Side-chain swaps in a nanobody against SAP18

Target, histone deacetylase complex subunit SAP18 from Chlorella: MGPPLDPPDRLRSGVVAVVKEPAIDREKVCPLLLRVFPRLGAHHQLEDFARRGDEPKDEVQIYTWMDATLRELCDLVKEVQPAARRPMARLSFAFVYPDRRGKNVMRQVGLVHSTRLGEDDSKSLKQLNFQTGDFLSVAIY

Starting nanobody (VHH): DVQLQASGGGSVQAGGSLRLSCVASQNIPIFKLAGWYRQVPGSQRERVALIYLERTDYAGSVEGRFTISRDNAKNSIYLQMNNLKPEDSAVYYCRAMSGGSYWGQGTQVTVSS

Predicted complex (target, then binder):
């Protein structure tokens, strides 16, 4: 039978397969390199990513896995960015990647509070459809 | 079809205590990020407490009086409500936010003065 007309949840163990996160064995799977571009007060402009090799100089490189959540990424950013440790700071996460025509687009994927819990906290890179090679833009407010 | 079943509501006099429970119908760990919300008729549903891994977060109006907890073995979350006040009267809803957003049907809490 061809592709389903109604693509159901992937998990079929007799339960509604609403949770789609496959387990990642971090002891066996090599981490991916995440190129992070933090900025105070706003995301970097798309033009800042237009030329290969001329990306913003304030890049932070993080090694992580596809099951990393936005809360986990927030905690990692806080280790290297003092502004993100402010109690009322908020981190806006966005992916930067080329569309089918090769033109960069920015897709905001969530907002995480530095110290308070939030509804985006458990969203993972895999759930957000992060692709190897995407840039992670982080606006710190 | 994951169903969240909230229970433990009821009537109590001010100063009293209640414990709310919320259990998922299937033994799936959907409570990684979860919480309790409440709603008074005619108002927006408001967040009361969240739990994410070992971290908790509370609305200021309930801080120090309410405690959220999770029991992964029972696929459940709880809300211990102490020193209840009439303004805590509301329908309380549990919510699981891992991989999606799932709501329980609500349980009524009524606090009389």
């Amino acid at each position: 039978m061809g592709p389903p007309l109604d693509p159901p949840d992937r998990l079929r163990s007799g339960v509604v397969a609403v949770v789609k996160e496959p387990a990642i064995d971090r002891e066996k799977v090599c981490p991916l390199l995440l190129r992070v571009f933090p900025r105070l007060g706003a995301h970097h402009q798309l033009e800042d990513f237009a030329r290969r090799g001329d990306e913003p100089k304030d890049e932070v490189q993080i090694y992580t896995w596809m099951d990393a959540t936005l809360r986990e990424l927030c905690d990692l950013v806080k280790e290297v960015q003092p502004a993100a440790r402010r109690p009322m700071a908020r981190l806006s996460f966005a992916f930067v990647y080329p569309d089918r025509r090769g033109k960069n687009v920015m897709r905001q994927v969530g907002l995480v509070h530095s110290t308070r819990l939030g509804e985006d906290d458990s969203k993972s890179l895999k759930q957000l459809n992060f692709q190897t090679g995407d840039f992670l833009s982080v606006a710190i407010y | 079809d994951v169903q969240l079943q909230a229970s433990g509501g009821g009537s109590v006099q001010a100063g009293g205590s209640l414990r709310l429970s919320c259990v998922a119908s299937q033994n799936i760990p959907i409570f990684k990020l979860a919480g309790w919300y409440r709603q008074v008729p005619g108002s927006q549903r408001e967040r009361v407490a969240l739990i994410y891994l070992e971290r908790t977060d509370y609305a200021g109006s309930v801080e120090g009086r309410f405690t959220i907890s999770r029991d992964n073995a029972k696929n459940s979350i709880y809300l211990q409500m102490n020193n209840l006040k009439p303004e805590d009267s509301a329908v309380y809803y549990c919510r699981a936010m891992s991989g999606g957003s799932y709501w329980g049907q609500g349980t009524q809490v009524t606090v009389s003065s």

The site centered on the target loop from R116 to S122, with T69 and the helical residues R71 and D75 nearby. Binder Y37, R47 and R95 made polar contacts with target E119, while binder L50, Y52, R55 and D57, all in CDR2, gathered around target L117. Numbering is sequential along each chain and follows no antibody scheme. All structures and binding effects here were computed, and none was measured.

1. M97L, in CDR3, was predicted to make a better binder than the starting design. Leucine lay against target E119 and kept the backbone hydrogen bond to target S122, just as methionine had. The contacts therefore did not explain the gain. The swap was carried forward.

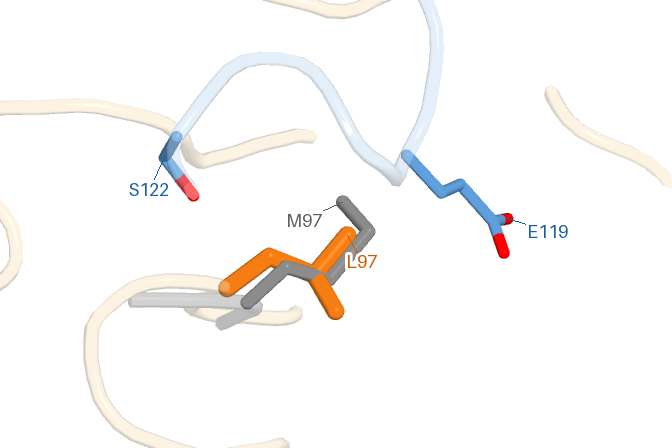
M97L beside target E119 and S122, with the old side chain gray, the new one orange and target residues blue. Each close-up shows one of several predicted models, with close polar atoms joined by dashes; the text follows the consensus of the predictions, so the two can differ.

2. Relative to the best design so far, R55T was expected to bind far worse. The arginine had formed a salt bridge with target D75 and rested on target L117, despite the like charge of target R71 nearby. The mutant could not be placed reliably, perhaps because threonine lacks both the reach and the charge of arginine. R55 stayed.

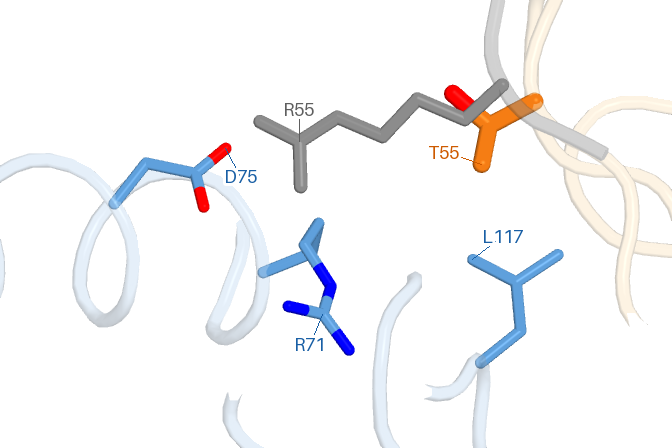
R55T with target R71, D75 and L117.

3. Applied to the best design so far, I28L/S98N was predicted to favor binding. In CDR1, I28 had grazed target K20, and leucine found no lasting partner. In CDR3, S98 had only brushed target S122, whereas the longer asparagine hydrogen-bonded to target Q127. That bond was a plausible contributor, but neither swap was tested alone. Both were kept.

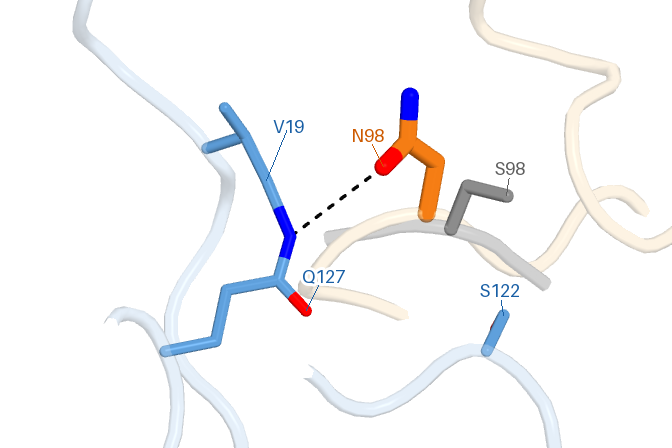
S98N with target V19, S122 and Q127.

4. Predicted binding by the Y52H/D57Y mutant fell far behind that of the best design so far. Binder Y52 had hydrogen-bonded to target T69 and touched R71, L117, D121 and S122. Binder D57 had paired with target R116 and hydrogen-bonded to the L117 backbone. With a smaller ring at one position and no charge at the other, no dependable pose emerged. The two effects could not be separated, and both swaps were dropped.

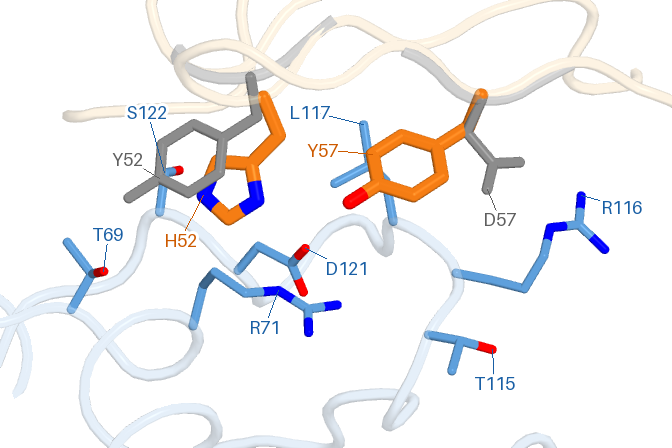
Y52H/D57Y with target T69, R71, R116, L117, D121 and S122.

5. Under G100L, modelled binding was far worse. The CDR3 glycine had just touched target V18, while leucine settled against target L11, outside the original site. The loop may have needed glycine's small size or backbone freedom, and G100 was retained.

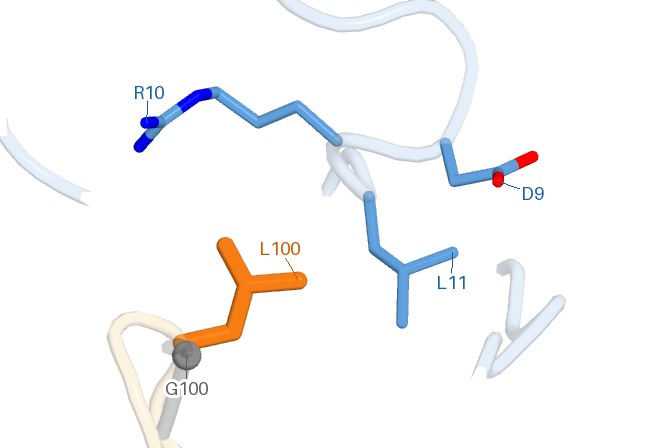
G100L with target D9, R10 and L11.

6. The CDR2 pair L50V/Y52H was computed to make a far worse binder and was discarded. Binder L50 had covered target L117 and G118, next to the broad patch under binder Y52. The mutant's position was uncertain. Shrinking both side chains may have left target L117 poorly covered, although neither swap could be blamed individually.

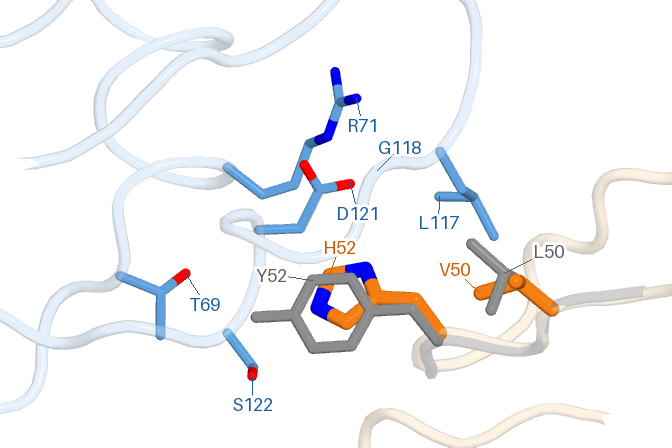
L50V/Y52H with target T69, R71, L117, G118, D121 and S122.

7. Compared with the best design so far, P29S/L33H was predicted to bind better, and both CDR1 swaps were kept. Neither residue at 29 held a steady contact. L33 had leaned on target E119 and S122. Histidine preserved that packing, reached target D121 and hydrogen-bonded to target S122 and the G118 backbone. A polar ring plausibly suited this polar loop, though P29S may also have mattered. The pose shifted: binder Y37 now packed against target E119, binder Y52 lost its bond to target T69, and binder R55 traded target D75 for the T115 backbone. The D75 salt bridge thus appeared dispensable in this setting.

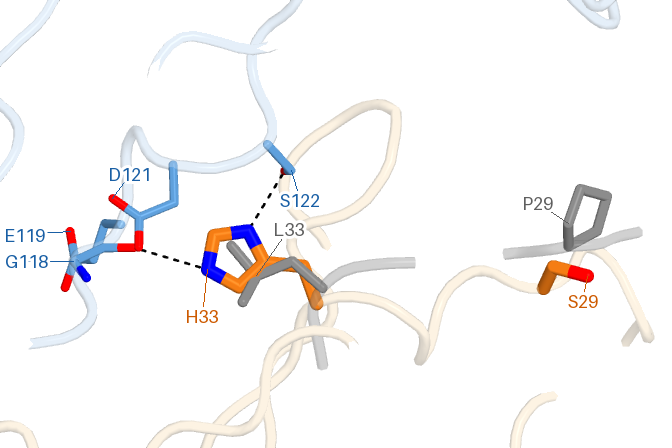
P29S/L33H with target G118, E119, D121 and S122.

8. L97H was computed to disfavor binding strongly and was rejected. Leucine had rested on target E119, with a backbone bond to target S122, whereas histidine packed against and hydrogen-bonded to S122 alone. The binder moved, and its H33 gave up target E119 and the bonds to G118 and S122 for contacts with target T69 and R71. A rigid polar ring may have fitted position 97 less well than an aliphatic chain.

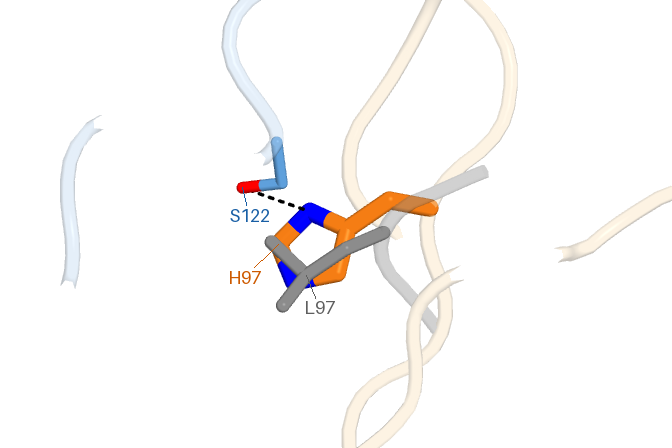
L97H with target S122.

9. Expected binding by the I51L mutant trailed the best design so far by a wide margin, so I51 remained. This CDR2 residue had scarcely met target L117, yet its isomer left the complex without a convincing arrangement. Direct contacts did not account for the loss. The branching of isoleucine may have helped position its neighbors, L50 and Y52.

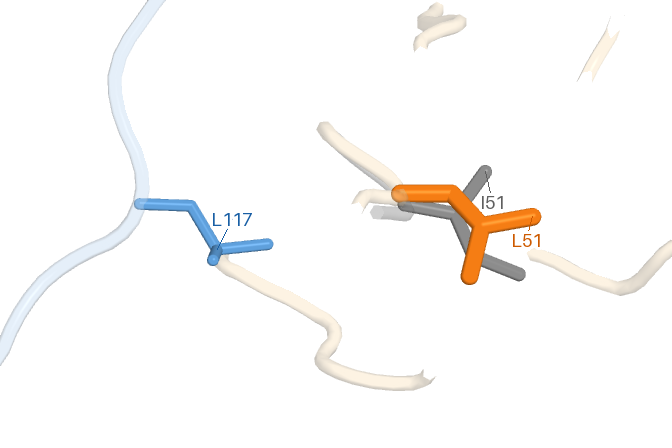
I51L with target L117.

10. With R55L/L97I, predicted binding was far worse, and neither swap was kept. Binder R55 had hydrogen-bonded to the target T115 backbone and lain along L117, while binder L97 had contacted target E119 and S122. No trustworthy pose was found. Leucine cannot make arginine's side-chain hydrogen bonds, and isoleucine puts bulk closer to the backbone, so either swap could have contributed.

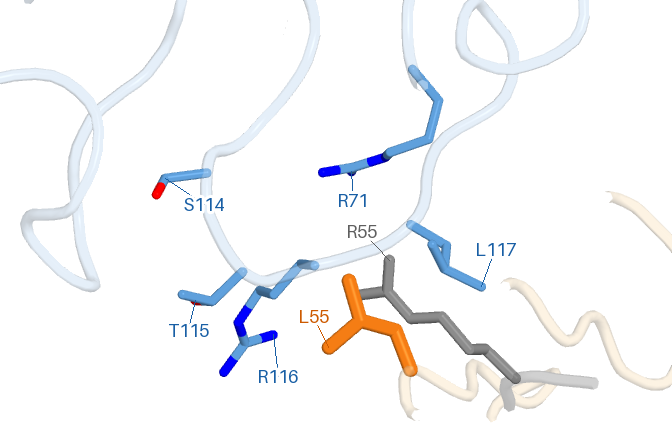
R55L with target R71, S114, T115, R116 and L117.

11. Y52L, an aromatic-to-aliphatic swap, was modelled as a much poorer binder. Tyrosine had spanned target R71, L117, D121 and S122, and the leucine mutant could not be positioned with confidence. Hydrophobicity alone apparently did not replace the long, flat phenol, and Y52 stayed.

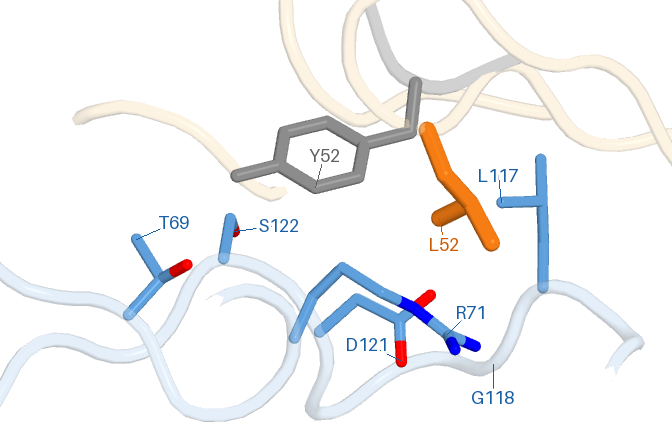
Y52L with target R71, L117, D121 and S122 among its neighbors.

12. Against the best design so far, D57Y was expected to bind far worse and was set aside. Aspartate had supplied a salt bridge to target R116 and a hydrogen bond to the target L117 backbone. The mutant had no clear binding mode, suggesting that this spot needed a compact acid. The swap was damaging by itself here, which left the role of Y52H in mutant 4 unresolved.

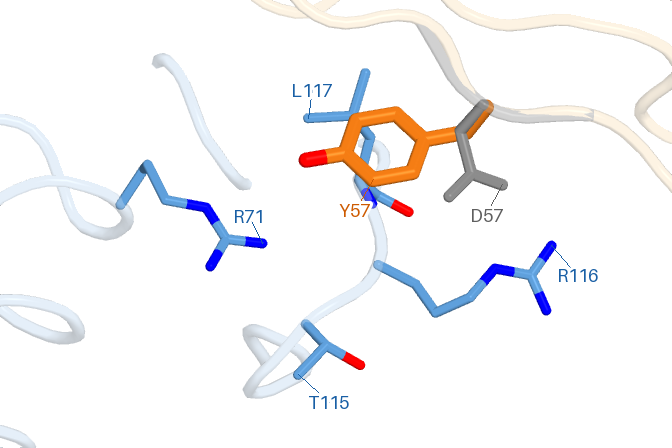
D57Y with target R71, T115, R116 and L117.

13. Applied to the best design so far, L97M was predicted to favor binding and was adopted. Leucine had touched target E119 and made a backbone bond to target S122, while methionine simply packed against S122. The pose shifted, and binder D1 gained a salt bridge with target K20. Binder H33 gained packing and a hydrogen bond at target T69, losing target E119 and its bonds to G118 and S122. A similar H33 rearrangement had accompanied L97H, so that alone did not explain the gain. This swap undid mutant 1, suggesting that the preference at 97 depended on the intervening changes.

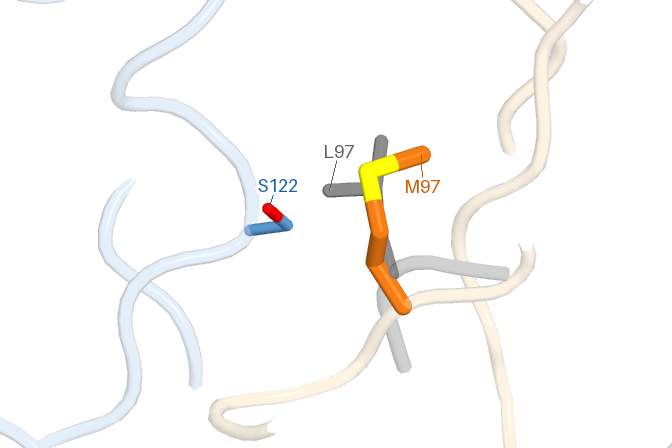
L97M with target S122.

14. Computed binding by the M97I/N98S mutant lagged far behind the best design so far, and the pair was dropped. Binder M97 had lain against target S122, and binder N98 by now hydrogen-bonded to the target D67 backbone. The mutant's placement was unresolved. Serine may have been too short for that bond, or isoleucine may have crowded the loop.

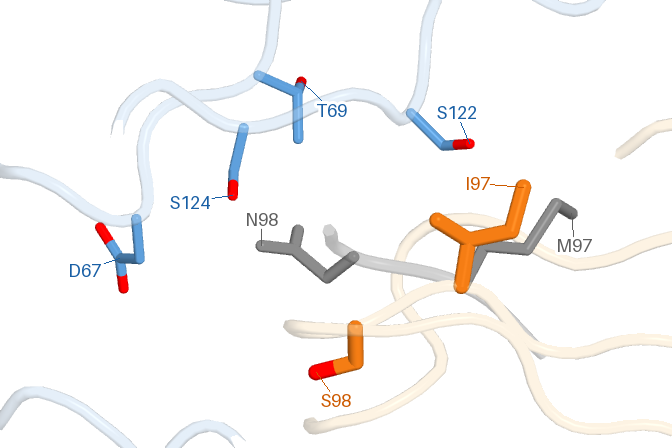
M97I/N98S with target D67, T69, S122 and S124.

15. Under L50E/M97E, binding was expected to be far worse, and both swaps were rejected. Binder L50 had covered target L117 and G118, and binder M97 had met target S122. No reliable complex was obtained. Replacing nonpolar packing with two acids, near a target loop already bearing E119 and D121, plausibly cost both desolvation and repulsion, though each swap's share was unknown.

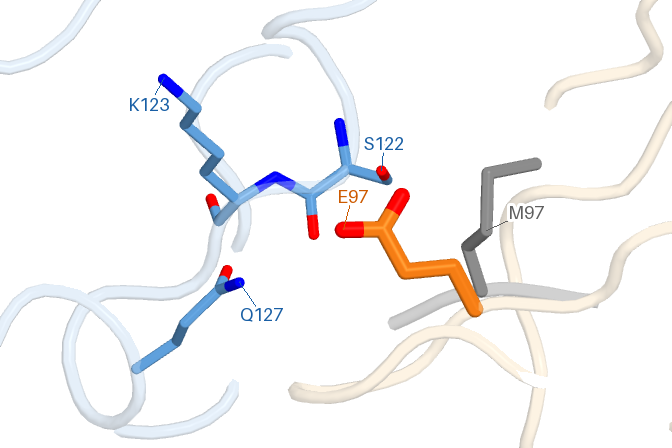
M97E with target S122, K123 and Q127.

16. G99S, in CDR3, was predicted to make a far worse binder and was not kept. Glycine had used its backbone to hydrogen-bond with target Q127 and the target S122 backbone. With serine, the pose became uncertain. Even a small side chain may have blocked this close approach or altered the turn.

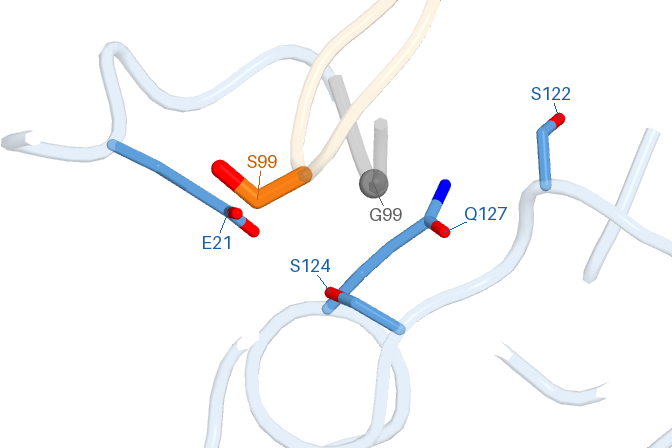
G99S with target E21, S122, S124 and Q127.

17. Relative to the best design so far, Y52V was computed to bind far worse. Tyrosine had lain against target R71 and L117, and the valine mutant yielded no credible placement. As with leucine, a smaller aliphatic group seemed unable to span that surface. Y52 was retained.

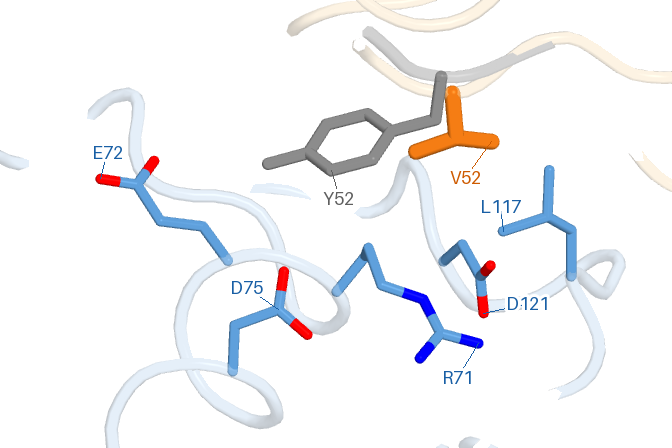
Y52V with target R71, E72, D75, L117 and D121.

The best design overall was mutant 13, which differed from the start by I28L/P29S/L33H/S98N. It was predicted to bind far better than the starting nanobody, and its interface was modelled with confidence.

Final nanobody: DVQLQASGGGSVQAGGSLRLSCVASQNLSIFKHAGWYRQVPGSQRERVALIYLERTDYAGSVEGRFTISRDNAKNSIYLQMNNLKPEDSAVYYCRAMNGGSYWGQGTQVTVSS

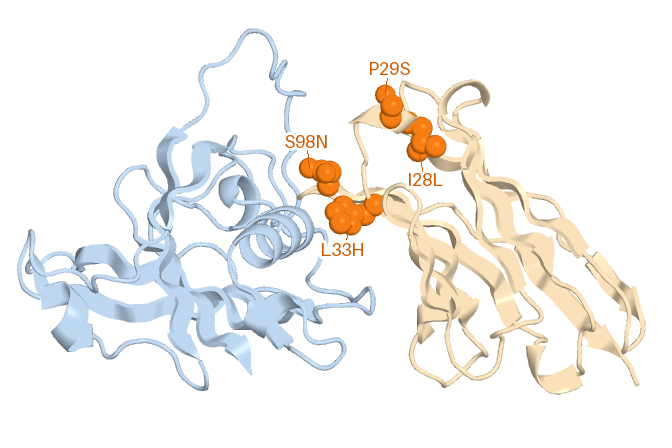
The whole final complex, with the target pale blue, the binder pale orange and side chains that differ from the start as orange spheres.

Taken together, the predictions favored a binder that gripped the target loop from R116 to S122 with complementary charges and close packing. Target E119 was held by binder R47, R95 and Y37, although these were never varied. In CDR2, the preferred set was a nonpolar L50 and an aromatic Y52 over target L117, a supporting I51, a long basic R55 near target D75, and a short acidic D57 facing target R116.

Around target S122, the predictions favored a polar ring at binder 33 and an amide at binder 98, each introduced alongside another swap. Binder position 97 suited methionine or leucine depending on context, with methionine ahead in the final background. Binder positions 99 and 100 did best as glycine.

The predictions argued against shrinking binder Y52 or R55, replacing D57 with a bulky neutral ring, putting histidine at 97, or placing acids at 50 and 97 together. They also argued against treating light contact as freedom to change, since swaps at binder I51 and G100 both carried large predicted losses.